The site on this MarR-type helix-turn-helix protein from Bacillales poses a mixed chemical problem: aromatic and aliphatic patches lie among charged side chains and backbone groups, so a binder must cover nonpolar surface without stranding polar atoms. The binder is a 94-residue helical miniprotein. All structures and binding effects described here are a prediction model's presumably reasonable estimates, not measurements.

Target sequence: MENLSIHEIVERYIQLTHEVWKRGEALIRDEIGEVLTNDQHYLLRYIYRQKRCTPTELAAAFSVQKSAITAIINRLVEKNLIKRTQDVDDRRVIYLTLTDQGEILYEQTEAKIFKLVESIITKFNQQEIESFLKMYGKLAEILKETQ

Starting binder sequence: GVPLTEEERREYREIVEKYFEGFGLPPEQIEKMIKVVLKAVESESSSPENLWEILKEYGISDEEFEEMADHNPLMFAQHILHVVVVWKLVRKNR

Co-folded model of the target and the binder:
């Protein structure tokens, strides 16, 4: 069997990354899309884990401009899934927190996504998944150092 | 940044075109995104702010970008940035 050239490896890597991303996003959309877009769910997850955050923190976390995040924030506020709260010490600072309804919906959609991911992961044997996680972790570290 | 050579432009253009065809974008949007990615790869910065400036430079509004992303612009932007960083790494090792 011939060894792949660096050009073939790069092309294959880009193709695989696209395919995994596109198919994974479609599977998530199939699970939760009647109630949330994928981005809306990811934003709720981030706020849930942080307890509260500012729009600036969200833009940084998702590597986008504040204007792009603001549109999603407005839609989540309109759905009564998140709310704006003034900072106690500086009334010009606005925090975003989940509402009770938002927390319930997030937990429901996160459970569906967890089951989806579990169903995919269990198709690998233990050795395969450990090897994948090791190599994927190395990739993540290399990418972090390049940025 | 280091400008792309004519050979690099031809090679990367072909790969980028196939990449965005996979998203189902119409040819006009694919052409814009090819220009965006190639410009980003040439750029000194890999920052999200730089990507958004380049998108604006090529006339891609927030609304158009959201439609390209099938209403998931956050993950779409992160994926584009990932591809750009990978190509910068490849160029650095040549």
């Amino acid at each position: 069997m011939e060894n792949l050239s660096i050009h073939e490896i790069v092309e294959r890597y880009i193709q695989l990354t696209h395919e995994v991303w596109k198919r994974g996003e479609a599977l998530i959309r199939d699970e939760i899309g009647e109630v949330l877009t994928n981005d809306q769910h990811y934003l709720l997850r981030y706020i849930y884990r942080q307890k509260r955050c500012t729009p600036t923190e969200l833009a940084a976390a998702f590597s986008v401009q504040k204007s792009a995040i603001t549109a999603i924030i407005n839609r989540l506020v309109e759905k009564n899934l998140i709310k704006r709260t003034q900072d106690v010490d500086d009334r010009r600072v606005i925090y975003l927190t989940l509402t009770d309804q938002g927390e319930i919906l997030y937990e429901q959609t996160e459970a569906k996504i967890f089951k989806l991911v579990e169903s995919i992961i269990t198709k690998f044997n233990q050795q395969e998944i450990e090897s994948f996680l090791k190599m994927y972790g190395k990739l993540a570290e290399i990418l972090k150092e390049t940025q | 940044g280091v400008p792309l050579t004519e050979e690099e432009r031809r090679e990367y253009r072909e790969i980028v075109e196939k990449y965005f065809e996979g998203f189902g974008l119409p040819p006009e949007q694919i052409e814009k995104m090819i220009k965006v990615v190639l410009k980003a790869v040439e750029s000194e910065s890999s920052s999200p702010e730089n990507l958004w400036e380049i998108l604006k430079e090529y006339g891609i509004s927030d609304e158009e970008f959201e439609e390209m992303a099938d209403h998931n612009p956050l993950m779409f932007a992160q994926h584009i940035l990932h591809v750009v960083v990978v190509w910068k790494l490849v160029r650095k090792n040549r």

Mutations are always in the binder. Each variant is compared with the template, the best design so far, which is initially the starting sequence.

The first variant combines p.Glu11Asp and p.Gln78Phe. Glu11 hydrogen-bonds to target His7, and Gln78 to the backbone of target Phe62. The modelled interaction gets weaker, and the binder cannot be placed reliably. Aspartate has less reach and phenylalanine has no side-chain hydrogen-bond donor, but either mutation could be responsible.

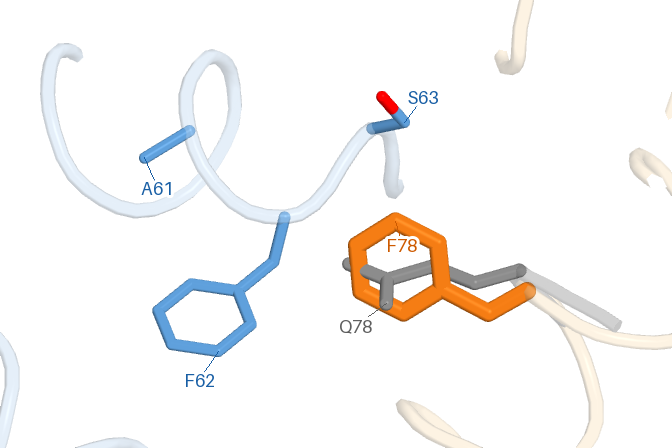
The p.Gln78Phe site beside target Ala61, Phe62 and Ser63, with the old side chain gray, the new one orange and target residues blue. Here and below, any dashes link polar atoms that lie close in one sampled model; some don't hold up in repeat predictions, and the text doesn't count them.

In p.Gly22Asn with p.Glu49Tyr, the original glycine makes a backbone hydrogen bond to target Lys22, while the glutamate grazes target Gln65. Predicted binding is essentially unchanged, and the template stays. Asn22 now rests against target His18, and Tyr49 against target Val64 and Gln65, so added contact need not bring a gain.

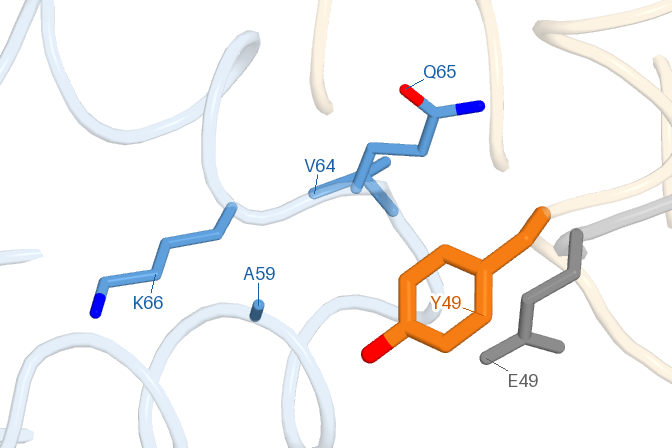
The p.Glu49Tyr site with target Ala59, Val64, Gln65 and Lys66.

On its own, p.Glu49Gly removes the side chain that brushes target Gln65. The modelled interaction holds level. Gly49 has no persistent target contact, and binder Ile15 picks up target His7. Position 49 appears to contribute little.

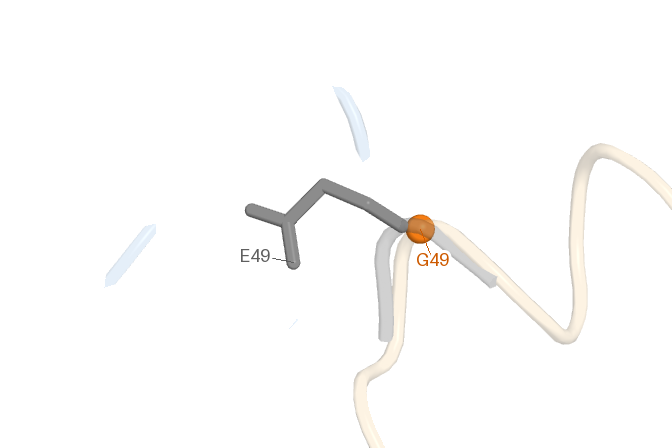
The p.Glu49Gly site, with no target residue near enough to be drawn.

The pair p.Phe76Met and p.His82Phe alters the binder's fifth helix. Phe76 only skims target Trp21, whereas His82 hydrogen-bonds to target Tyr13 and lies against it and target Leu143. The pair is predicted to diminish binding and gives no dependable pose. Loss of the histidine's hydrogen bond is a plausible cause, although Met76 may contribute.

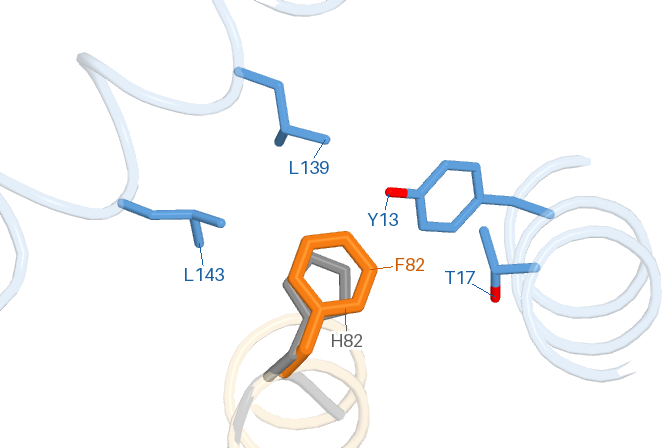
The p.His82Phe site with target Tyr13, Thr17, Leu139 and Leu143.

Another variant carries p.Gln78Glu and p.Arg94Leu, replacing hydrogen-bond partners of the target's Phe62 backbone and His7, respectively. Little changes in predicted binding. Glu78 barely reaches target Phe62, and Leu94 meets target Ile6. Elsewhere, binder Asn72 gains a hydrogen bond to target Glu25, while binder Trp52 leaves target Gln65 and Ala68. Both original bonds seem dispensable, or are offset by such shifts.

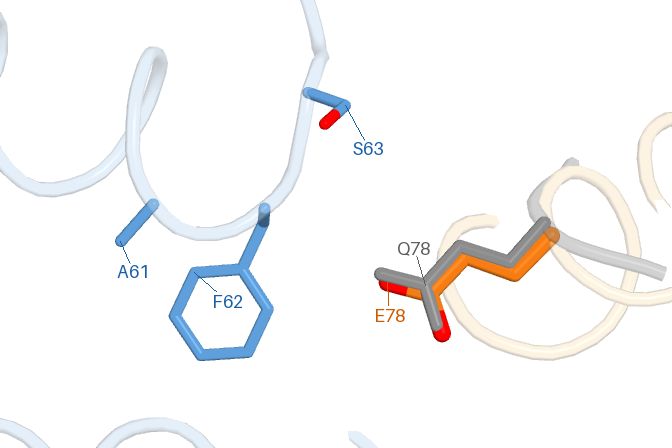
The p.Gln78Glu site next to target Ala61, Phe62 and Ser63.

With p.Asp70Tyr and p.Gln78Tyr, tyrosines replace a salt-bridge partner of target Arg29 and the glutamine bonded to target Phe62. The modelled interaction weakens, and the binder's placement becomes uncertain. The lost charge pair, an awkward ring at position 78, or both could account for this.

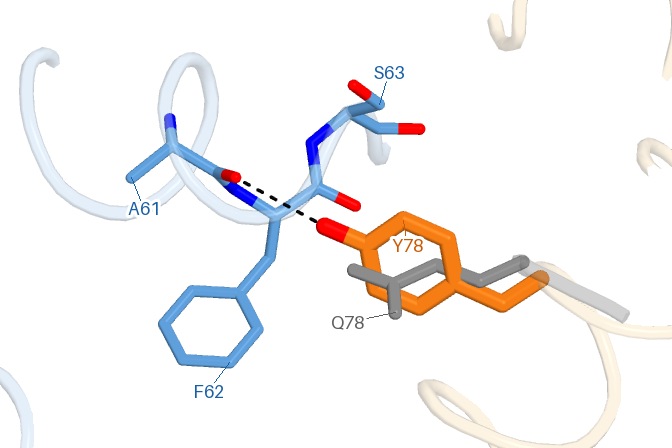
The p.Gln78Tyr site alongside target Ala61, Phe62 and Ser63.

Next, p.Asn72Tyr accompanies p.Leu89Trp. Asn72, in a binder loop, nestles against target Asn38 and Asp39 and hydrogen-bonds to their backbone; Leu89 lightly touches target Thr146. This combination is predicted to diminish binding sharply, and no trustworthy complex emerges. Tyrosine probably cannot reproduce the compact amide's bonds, and tryptophan may add crowding.

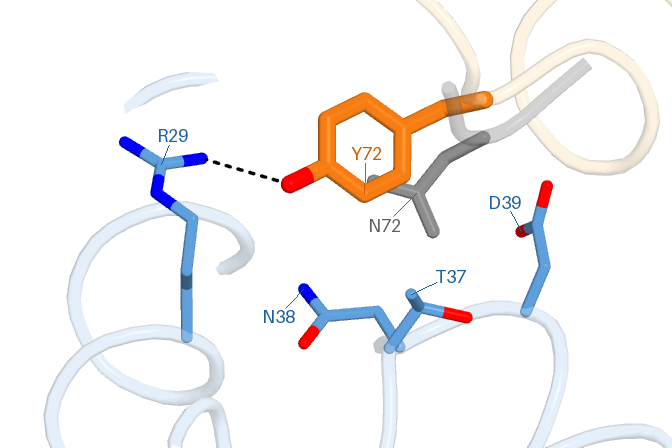
The p.Asn72Tyr site with target Arg29, Thr37, Asn38 and Asp39.

The mutations p.Leu74Val and p.Val86Lys change two nonpolar contacts. Leu74 sits among target Phe62, Val64, Ile69 and Ile72, and also touches target Asp39, bonding to it through the backbone. Val86 lies on target Tyr13. The modelled interaction gets much weaker, with no reliable pose. Valine may underfill the pocket and lysine may bring charge onto a nonpolar patch, but their effects cannot be separated.

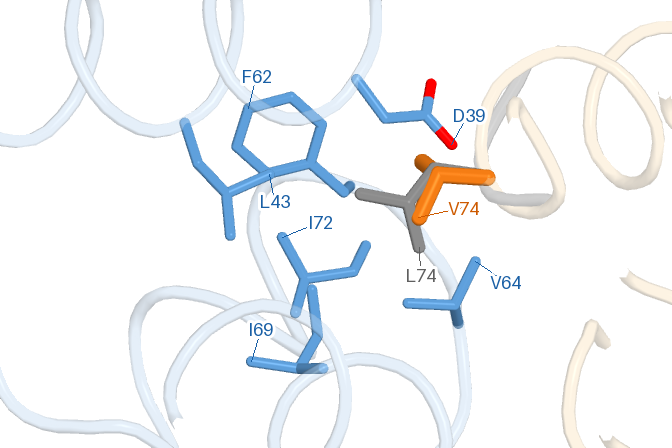
The p.Leu74Val site amid target Asp39, Leu43, Phe62, Val64, Ile69 and Ile72.

The single mutation p.Trp52Gln replaces an indole covering target Val64, Gln65 and Ala68. Predicted binding stays about the same. Gln52 keeps only target Gln65, while binder Pro48 and Glu49 settle against target Val64 and Gln65, respectively. These neighbours may compensate for the missing ring.

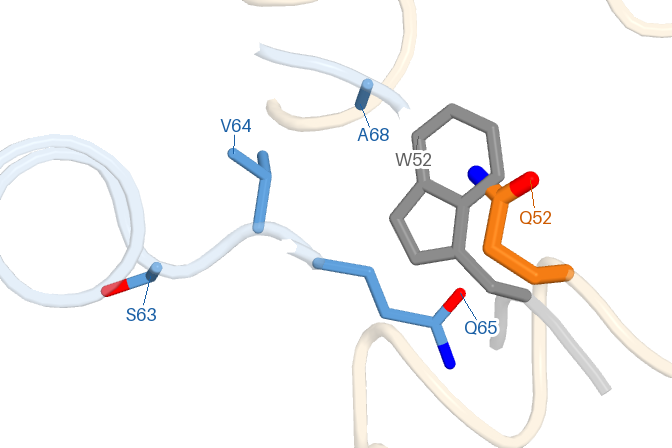
The p.Trp52Gln site with target Ser63, Val64, Gln65 and Ala68.

Taken alone, p.Asn72Tyr replaces the amide bonded to the backbone of target Asn38 and Asp39. It is predicted to diminish binding, again leaving the pose unresolved. This isolates a cost at position 72, probably from lost hydrogen bonds or excess bulk. The steeper earlier decline suggests that Trp89 added a penalty in that pairing.

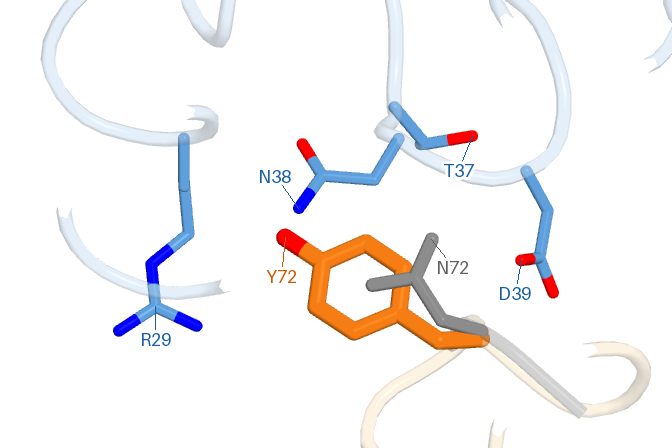
The p.Asn72Tyr site near target Arg29, Thr37, Asn38 and Asp39.

In p.Pro73Arg with p.Met75Ala, the proline just reaches target Asp39. The methionine lies against target Trp21 and Tyr42, with a backbone hydrogen bond to target Asp39. A weaker modelled interaction results, without a credible placement. Alanine would leave the aromatic surface uncovered, and losing proline could loosen the start of the helix.

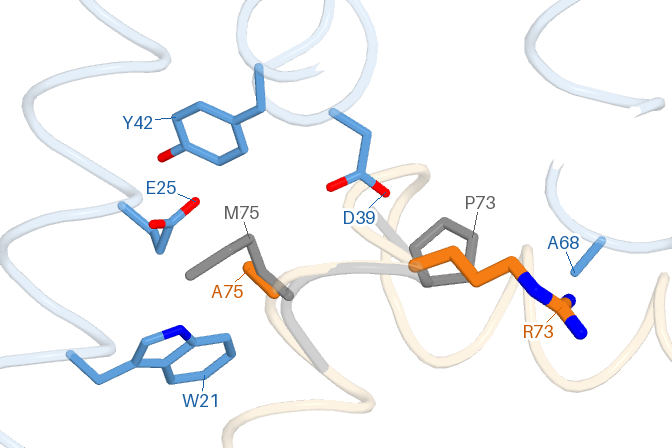
The p.Met75Ala and p.Pro73Arg sites with target Trp21, Glu25, Asp39, Tyr42 and Ala68.

By itself, p.Gln78Arg replaces the glutamine bonded to the target's Phe62 backbone. The prediction shows no appreciable change in binding. Arg78 only grazes that residue, and binder Ile15 gains contact with target Ile14. As with glutamate, a flexible polar side chain seems acceptable here without the hydrogen bond.

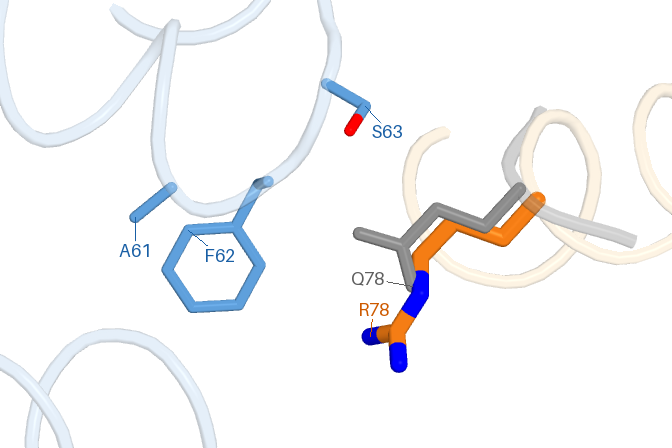
The p.Gln78Arg site beside target Ala61, Phe62 and Ser63.

Pairing p.Leu74Asn with p.Gln78Tyr changes both the leucine in the target's nonpolar pocket and the glutamine at target Phe62. The modelled interaction gets weaker, and no pose is well supported. Burying an amide among hydrocarbon side chains is probably costly, although the ring at position 78 is again a suspect.

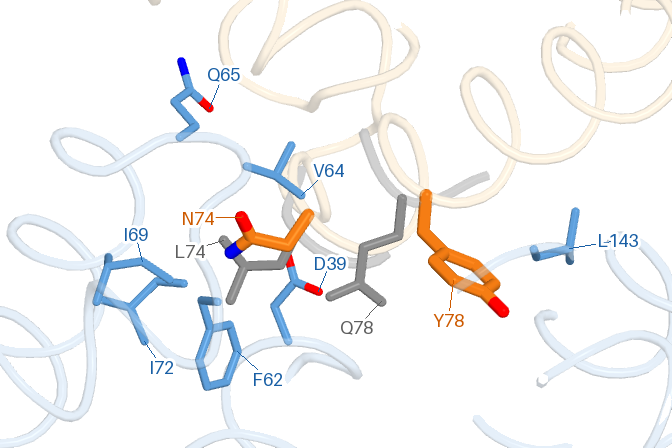
The p.Leu74Asn and p.Gln78Tyr sites with target Asp39, Phe62, Val64, Ile69 and Ile72.

The variant with p.Tyr19Met and p.Trp52Tyr alters a ring resting on target His18 and the indole over target Val64, Gln65 and Ala68. It is predicted to boost binding greatly and becomes the template. Met19 stays against target His18 and adds a backbone hydrogen bond to it, while Tyr52 retains only target Gln65. Binder His79 also gains a hydrogen bond to target His18, binder Pro48 reaches target Val64, and binder Met75 shifts from target Trp21 to Glu25. Binder Gly22 loses its bond to target Lys22. Less bulky side chains may let the binder settle better around the target histidine, but neither mutation can be credited alone.

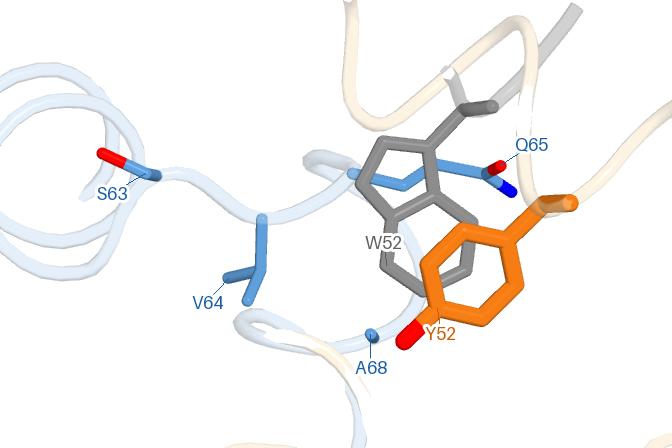
The p.Trp52Tyr site with target Ser63, Val64, Gln65 and Ala68.

On this template, p.Met19Ile and p.Val85Leu replace the methionine at target His18 and a valine that now lacks lasting target contact. The modelled interaction is about as strong as before, so neither is adopted. Ile19 touches target His18 without the backbone hydrogen bond, and Leu85 reaches target Gln147. The effects may be small or may cancel.

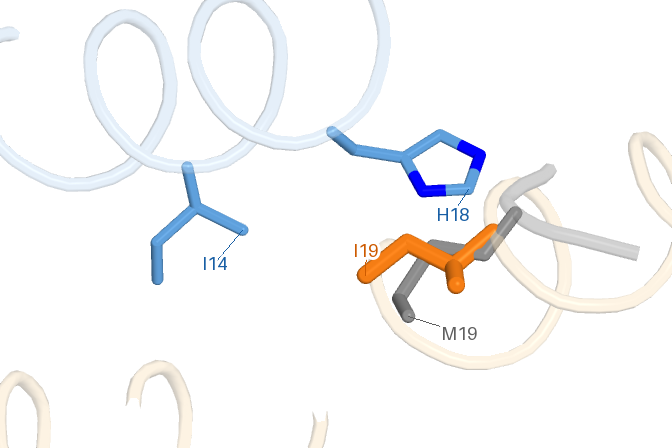
The p.Met19Ile site with target Ile14 and His18.

In another variant, p.Gly22Ser joins p.Val85Leu; neither original residue contacts the target consistently in the template. The modelled interaction gets stronger, and both are carried forward. Ser22 hydrogen-bonds to target His18, leans on target Lys22 and restores the backbone bond to it. Leu85 again meets target Gln147. The small hydroxyl plausibly suits this polar spot, although serine is not tested without the leucine.

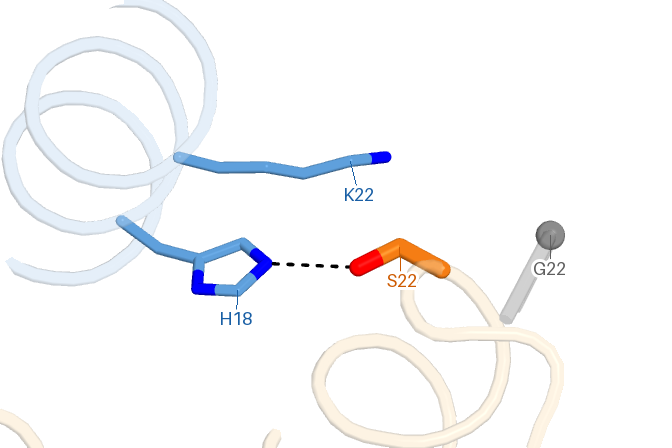
The p.Gly22Ser site with target His18 and Lys22.

The mutation p.Phe23Leu replaces a ring lying against target His18, Trp21 and Lys22. It is predicted to boost binding and enters the template. Leu23 keeps the same partners, while binder Ser22 no longer leans on target Lys22. The contacts do not explain the gain, though leucine may simply fit more easily.

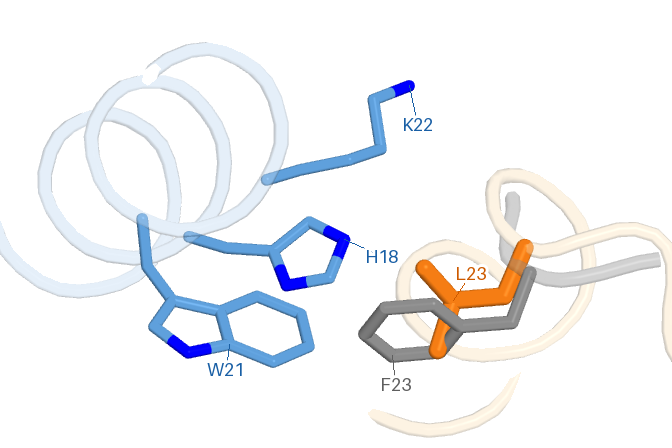
The p.Phe23Leu site with target His18, Trp21 and Lys22.

The best design overall therefore carries p.Tyr19Met, p.Gly22Ser, p.Phe23Leu, p.Trp52Tyr and p.Val85Leu. Its interface is modelled with confidence, and its predicted binding is much stronger than that of the starting design.

Final binder sequence: GVPLTEEERREYREIVEKMFESLGLPPEQIEKMIKVVLKAVESESSSPENLYEILKEYGISDEEFEEMADHNPLMFAQHILHVVLVWKLVRKNR

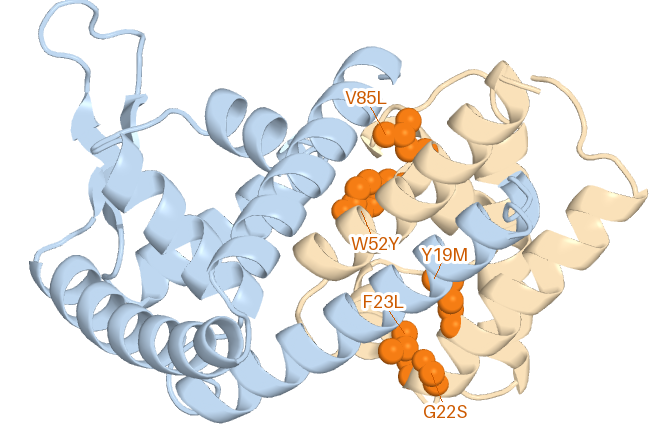
The whole final complex, with the target pale blue, the binder pale orange and side chains that differ from the start as orange spheres.

For this target, the predictions favor moderate-sized, nonaromatic side chains on the binder's first helix: Met19, Ser22 and Leu23. Together with binder His79, they surround target His18 with packing and hydrogen bonds. The predictions also favor retaining binder Asn72 against the backbone of target Asn38 and Asp39, where tyrosine alone diminishes predicted binding.

Evidence from paired mutations, which is less decisive, supports keeping binder Leu74 in the pocket by target Val64, Ile69 and Ile72, and a long nonpolar residue such as Met75 over target Tyr42. It likewise supports the hydrogen-bonding His82 and nonpolar Val86 at target Tyr13, and the acidic Asp70 opposite target Arg29. Binder Tyr52 and Leu85 belong to favored combinations, while position 49 is permissive and position 78 accepts flexible polar residues. The predictions argue most directly against tyrosine at position 72 and, more tentatively, against rings at 78, tryptophan at 89, smaller or polar residues at 74, alanine at 75 and lysine at 86.